Side-chain recognition between a minibinder and a cAMP-binding domain

The target is a cAMP-binding domain from Flavobacteriaceae, of the kind found in CRP and in the regulatory subunits of cAMP-dependent protein kinases.

Target sequence: MTDYLKKHLNQKLILSDEKLESILICFKEIQTKKNQILIHQNKVCKHLFFIKKGCLRVVCTRDDGQEWTRQIETENNFITIFPSFIEQTNTSSYLQAIEASEIFYISFSDFKKLNKMLPEWKKFYTDILEKAYINSVKRIEKLITMSGKHLYQDFKINHPELLIRLPNKVLASYLGMSQETLSRLKAKKIEAS

Starting binder, 63 residues in three helices: DTKEDLEEILHRMDPDDPEAFREYLKDDFRNLIWLARHLIEKHGREDARPFYERYREMLRLLS

Co-folded model of the target and the binder:
Amino acid sequence: MTDYLKKHLNQKLILSDEKLESILICFKEIQTKKNQILIHQNKVCKHLFFIKKGCLRVVCTRDDGQEWTRQIETENNFITIFPSFIEQTNTSSYLQAIEASEIFYISFSDFKKLNKMLPEWKKFYTDILEKAYINSVKRIEKLITMSGKHLYQDFKINHPELLIRLPNKVLASYLGMSQETLSRLKAKKIEAS
Amino acid sequence: DTKEDLEEILHRMDPDDPEAFREYLKDDFRNLIWLARHLIEKHGREDARPFYERYREMLRLLS
């Protein structure tokens, strides 16, 4: 098992080496291609993912092919489609690596075993879930209170490296605007200055 | 008024197709409501309850 995930968990959990190893053995490591689908729509989500390197997103789709990015995560974060993963029900969303990524994942069955065996893991999972909740609250509050210009400016201030890293299509769907509008807002920085 | 505010938001985000944005906003609220409910019921996080109640009402108004 790679030292990367071990180091991350050591920073978050105070555990004996034996307990930490019992967590680590449940995780598998894979590399993804750009645009690879990791959780398919209309399927049960069976995995929780941790990002060593790369960027993953949760996408809501419509029958007409329109897509809406609900969540974006990068290095050192966990991500999954929580209602589907926890309840083991079908999801209408999908999870995608938007760039080639190096990830760890754990199955629901192993996740459930760890929750029963290790109170420290259960607490850590609670913190992961709380972070997802808080980020969702912040996102929705911004969507309903800010103009498109202010959404862009807020994202630029808080996540300047992601602004460059994300394809325009992905960022526009996350901010609730067209790619044309996003491109104009990016260009206006030079003109307004 | 909350209902009037939501309709204004839908037109602001997509004036040509507010119904498309309505459906995505409903999906975001469903996800947030699930997260809040799960934290309250399974993890004892009662501090999420005011947000849970607010977003349930907003989803109802969007429906």
């Amino acid at each position: 098992m790679t030292d990367y995930l071990k180091k991350h968990l050591n920073q978050k959990l105070i555990l004996s080496d034996e307990k930490l190893e019992s967590i680590l053995i449940c995780f598998k490591e894979i590399q993804t291609k750009k645009n690879q689908i990791l959780i398919h729509q209309n399927k049960v989500c069976k995995h929780l993912f941790f990002i060593k390197k790369g960027c993953l997103r949760v996408v809501c789709t419509r029958d007409d092919g329109q897509e809406w990015t609900r969540q974006i995560e990068t290095e050192n974060n966990f991500i999954t489609i929580f209602p589907s993963f926890i309840e083991q029900t079908n999801t209408s969303s999908y999870l995608q690596a938007i760039e080639a990524s190096e990830i760890f994942y754990i199955s629901f069955s192993d996740f459930k075993k760890l929750n029963k065996m290790l109170p420290e893991w259960k607490k850590f999972y609670t913190d992961i879930l709380e972070k997802a909740y808080i980020n969702s609250v912040k996102r929705i509050e911004k969507l309903i209170t800010m103009s498109g210009k202010h959404l862009y400016q807020d994202f630029k201030i808080n996540h300047p490296e992601l602004l460059i890293r994300l394809p325009n299509k992905v960022l526009a769907s996350y901010l609730g605007m067209s790619q044309e509008t996003l491109s104009r807002l990016k260009a206006k920085k030079i003109e307004a200055s | 008024d909350t209902k009037e505010d939501l309709e204004e938001i839908l037109h602001r985000m997509d004036p040509d197709d507010p119904e498309a944005f309505r459906e995505y906003l409903k999906d975001d609220f469903r996800n947030l409501i699930w997260l809040a409910r799960h934290l309250i019921e399974k993890h004892g996080r009662e501090d999420a309850r005011p947000f849970y109640e607010r977003y349930r009402e907003m989803l109802r108004l969007l429906s």

The site on the target includes a helical face bearing Leu129, Tyr133, Ile140 and Ile144, and neighbouring strands bearing Trp68 and Arg70. All structures and binding effects here are predictions, and none of the binders has been made or assayed. Each variant is compared with the parent sequence, the best design up to that point, which changes only where stated.

1. Ala36 to Met lengthens a side chain in the binder's second helix that rests against target Tyr133. The substitution is predicted to destabilize the complex. Methionine reaches the same tyrosine and nothing more, so it probably adds bulk where there is little room.

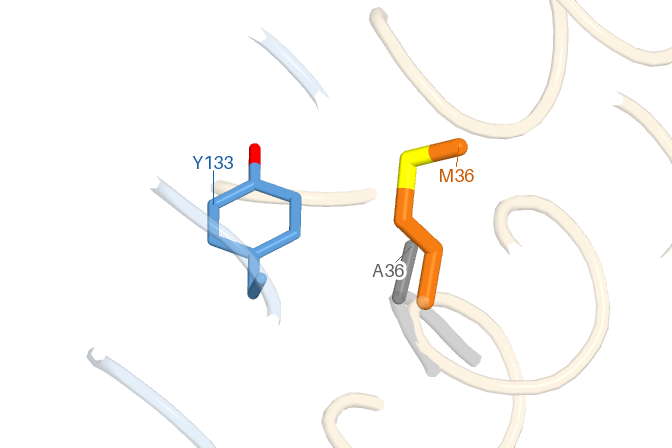
Binder Ala36 to Met, with the old side chain in gray, the new one in orange and target Tyr133 in blue. These views use one predicted model apiece and draw its polar contacts as dashes; a bond that most other predictions lack is treated as absent in the text.

2. Phe29 to Leu alters a second-helix residue that lies against target Ile140. Predicted affinity is higher, and the variant becomes the parent sequence. Leucine keeps that contact, while binder Phe21 gains one with target Leu143 and binder Arg12 loses a hydrogen bond to the backbone of target Met146. The smaller side chain may let the hydrophobic surfaces settle together more easily.

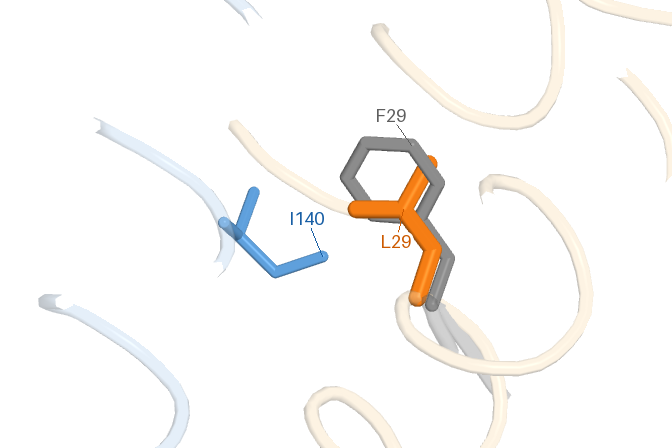
Binder Phe29 to Leu, beside target Ile140.

3. Glu19 to His removes a negative charge from a binder loop that only grazes target Arg62. Predicted affinity is essentially unchanged. Histidine is just as loosely engaged, which suggests that neither side chain contributes much.

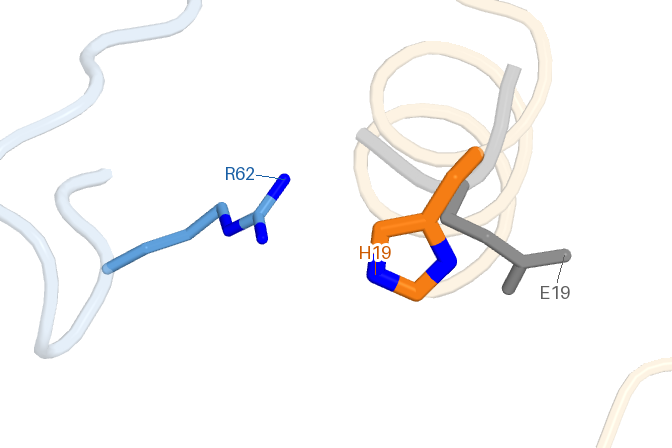
Binder Glu19 to His, near target Arg62.

4. Phe51 to Tyr adds a hydroxyl to a ring in the binder's third helix, at the fringe of target Tyr133. The calculation shows no clear preference. The contact remains marginal, and the hydroxyl appears to find no partner on the target.

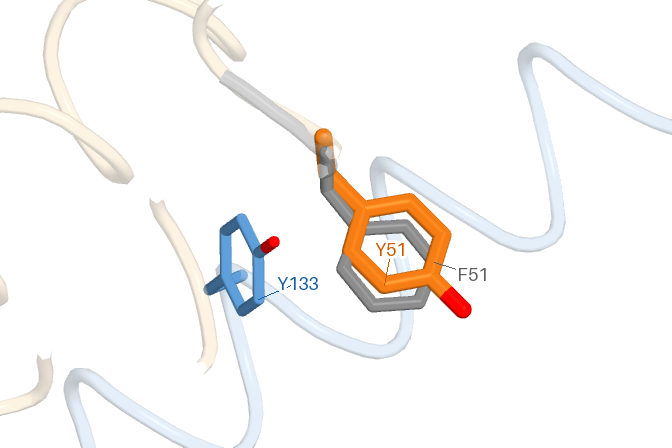
Binder Phe51 to Tyr, near target Tyr133.

5. Asn31 to Asp places a charge on a second-helix residue that leans on target Arg70. This variant is strongly disfavored by the calculation. Aspartate still touches the arginine but forms no salt bridge, although binder Tyr24 acquires new contacts. With binder Asp27 and Asp28 close by, another carboxylate may bring repulsion and a desolvation cost without compensation.

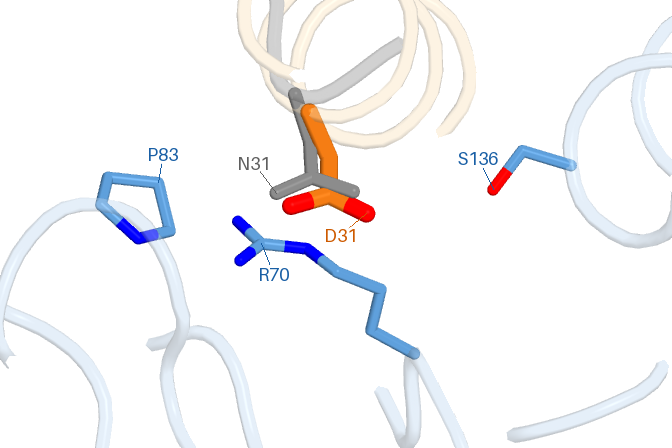
Binder Asn31 to Asp, with target Arg70, Pro83 and Ser136.

6. Tyr24 to Gly removes a second-helix side chain that hydrogen-bonds to target Gln66 and lies against target Trp68. Predicted affinity is much higher, and the substitution is carried forward. The glycine backbone now hydrogen-bonds to Trp68, and binder Met13 and Asp16 form hydrogen bonds to the target backbone at Gly148 and Ser178. Glycine usually costs helix stability, but losing the ring seems to permit a closer approach.

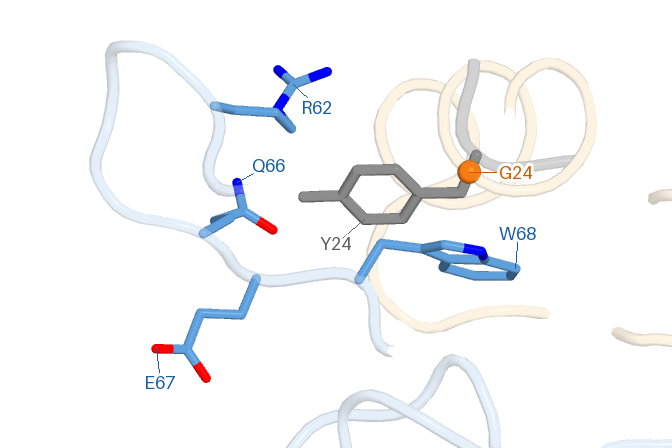
Binder Tyr24 to Gly, with target Arg62, Gln66, Glu67 and Trp68.

7. Asn31 to His is combined with Arg54 to Glu in the third helix. In the parent sequence, the asparagine hydrogen-bonds to target Arg70 and the arginine forms a salt bridge with target Glu141. Predicted affinity hardly moves. Histidine touches target Arg70 and Pro83 without the hydrogen bond, and binder positions 54 and 55 both lose their polar links to Glu141. Either these links are worth little or the two substitutions offset each other.

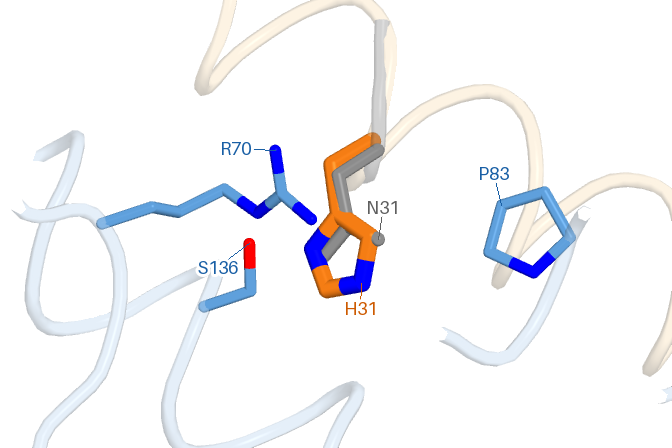
Binder Asn31 to His, with target Arg70, Pro83 and Ser136.

8. Asp14 to Met changes a binder loop residue that has no lasting contact with the target. The calculation is indifferent to it. Methionine also finds no partner, as expected for a position outside the interface.

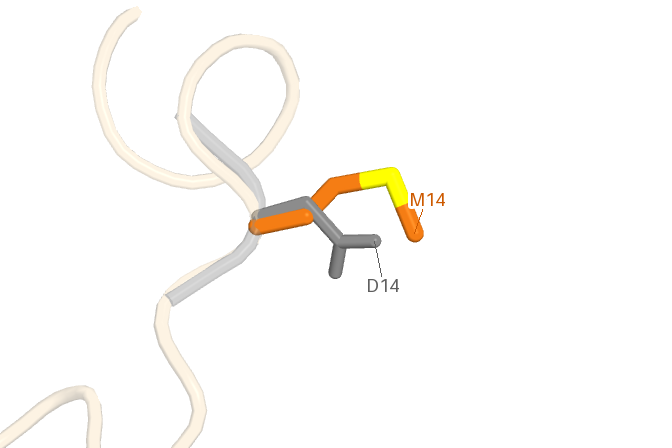
Binder Asp14 to Met, with no target residue near enough to be drawn.

9. Asn31 to His, next to target Arg70, is now paired with Met58 to Ile, where the third helix meets target Ile144. The complex is predicted to be about as stable as before. Histidine again trades the hydrogen bond for contact with target Pro83, while isoleucine scarcely reaches Ile144. Position 31 appears to tolerate histidine, although neither pairing isolates its effect.

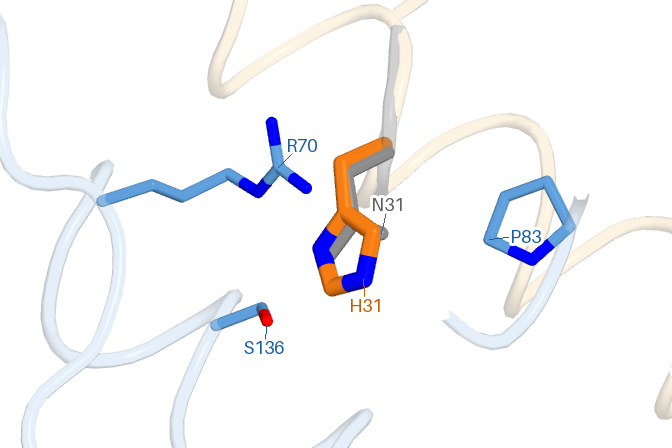
Binder Asn31 to His, beside target Arg70, Pro83 and Ser136.

10. His38 to Tyr and Tyr55 to Phe are made together. The binder's histidine touches target Leu129, and its tyrosine touches target Ile140 and hydrogen-bonds to target Glu141. Predicted affinity stays level. Binder Tyr38 extends to target Ile86, while Phe55 keeps the nonpolar contact and loses the hydrogen bond. Small gains and losses may cancel.

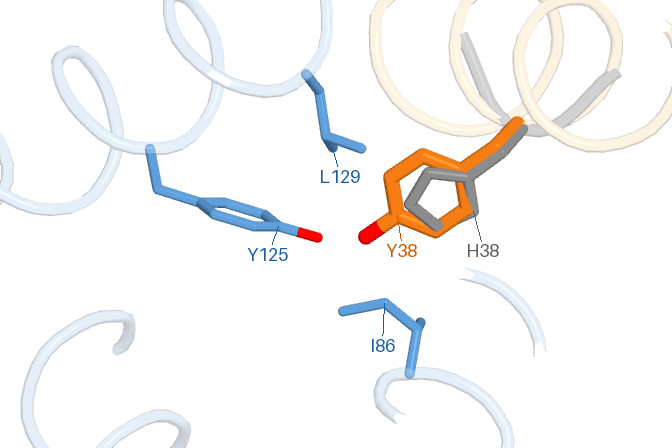
Binder His38 to Tyr, with target Ile86, Tyr125 and Leu129.

11. Asp17 to His and Arg54 to Tyr replace a loop residue hydrogen-bonded to target Gln66 and the salt-bridge partner of target Glu141. Together they are predicted to destabilize the complex. Both interactions disappear, histidine only brushes target Gly148 and Leu151, and binder Arg12 and Met13 lose hydrogen bonds to the target backbone. Variant 7 tolerates loss of the salt bridge, so a disturbed loop is a plausible cause, but the two effects cannot be separated.

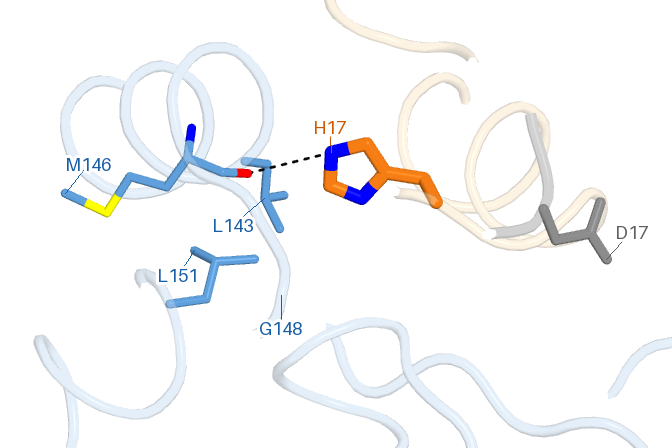
Binder Asp17 to His, with the old binder laid onto the new pose, near target Leu143, Met146, Gly148 and Leu151.

12. Leu32 to Trp enlarges a second-helix residue surrounded by target Tyr133, Ser136, Val137 and Ile140. Predicted affinity is lower. Tryptophan meets the same residues, and binder His43 loses contact with target Leu129. The indole is probably too large for the helices to lie comfortably together.

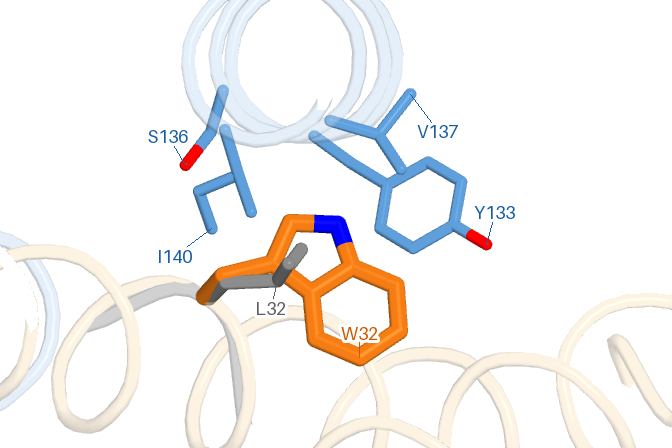
Binder Leu32 to Trp, among target Tyr133, Ser136, Val137 and Ile140.

13. Ile9 to Lys introduces a charge where the binder's first helix touches target Ile144. Little changes in predicted affinity. Lysine makes only glancing contact and binder Arg12 loses a hydrogen bond to the target backbone, while binder Phe21 reaches target Gly176. This edge of the interface seems able to adjust.

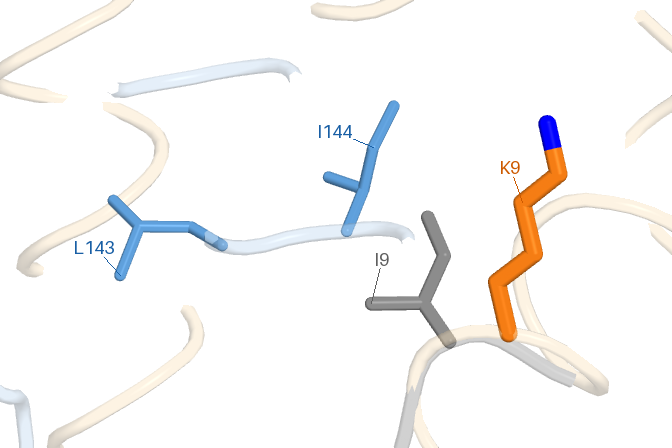
Binder Ile9 to Lys, near target Leu143 and Ile144.

14. Leu35 to Ile moves the branch point of a second-helix side chain set among target Phe82, Leu129, Ala132 and Tyr133. The substitution is neither favored nor disfavored by the calculation. Isoleucine loses Phe82 but retains the others, apparently enough hydrophobic contact to serve.

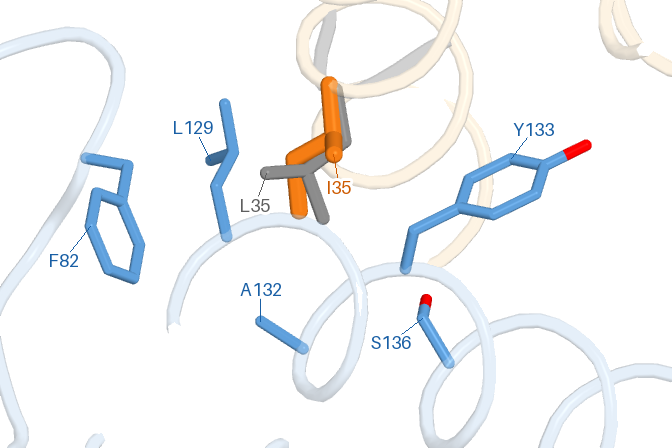
Binder Leu35 to Ile, with target Phe82, Leu129, Ala132, Tyr133 and Ser136.

15. Ala36 to Trp puts a large ring in place of the binder's small side chain facing target Tyr133. The calculation disfavors it. Tryptophan adds a hydrogen bond to the tyrosine, but binder Asn31 loses its hydrogen bond to target Arg70, and binder His43 and Tyr55 lose packing contacts. As with methionine, crowding is the likely cause.

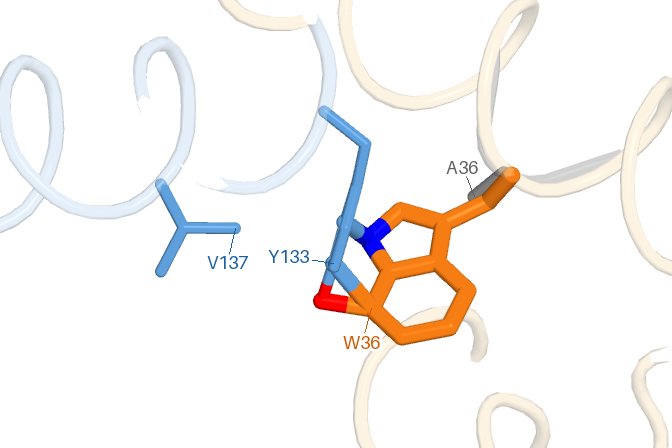
Binder Ala36 to Trp, beside target Tyr133 and Val137.

16. Asp1 to Met, at a binder terminus with no regular target contact, accompanies Leu32 to Ala, which faces target Tyr133, Ser136, Val137 and Ile140. The pair is predicted to stabilize the complex, and both enter the parent sequence. Each new side chain touches the target only lightly. Among the shifts elsewhere, binder Arg12 gains hydrogen bonds to the backbone of target Leu143 and Met146, and binder Met13 exchanges target Ser147 and Gly148 for Trp68. Less bulk at position 32 may let the binder reseat, although neither substitution can be credited alone.

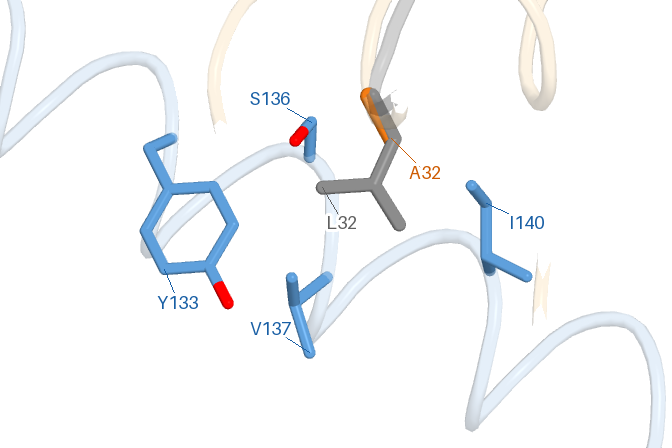
Binder Leu32 to Ala, among target Tyr133, Ser136, Val137 and Ile140.

17. Leu39 to Arg puts a positive charge on a second-helix residue lying against target Glu130 and Tyr133. Predicted affinity is about the same. Arginine keeps both contacts and forms a salt bridge with Glu130, but binder Leu35 and Phe51 lose packing contacts, which may offset the gain.

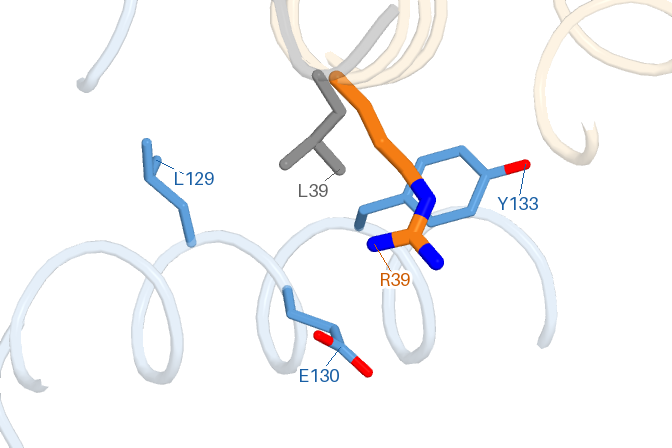
Binder Leu39 to Arg, with target Leu129, Glu130 and Tyr133.

The best design is variant 16, which carries Asp1 to Met, Tyr24 to Gly, Phe29 to Leu and Leu32 to Ala. Its predicted affinity is much higher than that of the starting binder, and its interface is modelled with confidence.

Final sequence: MTKEDLEEILHRMDPDDPEAFREGLKDDLRNAIWLARHLIEKHGREDARPFYERYREMLRLLS

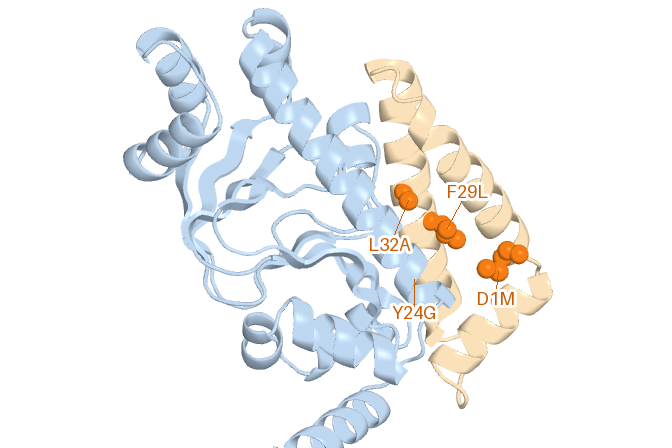
The whole final complex, with the target in pale blue, the binder in pale orange and the side chains that differ from the start as orange spheres.

The predictions favor a binder whose second helix carries the interface with little excess bulk. They prefer glycine at position 24, whose backbone bonds to target Trp68, leucine at 29 against target Ile140, and alanine at 36 against target Tyr133. Alanine at 32 is favored in company with Met1. Larger nonpolar side chains surround these positions in the model: binder Met13 and Phe21 at target Trp68, binder Trp34 and Leu35 at target Phe82, and binder Tyr55 at target Ile140.

In the favored polar arrangement, binder Asp27 and Asp28 pair with target Arg70 and Arg139, binder Asp17 pairs with target Arg62, and binder Arg12 bonds to the target backbone, although none of these is varied alone. Position 31 suits an uncharged polar residue. The calculations argue against aspartate there, against bulky residues at 24, 32 and 36, and against combining His17 with Tyr54. An added hydrogen bond or salt bridge is not in itself enough to raise predicted affinity.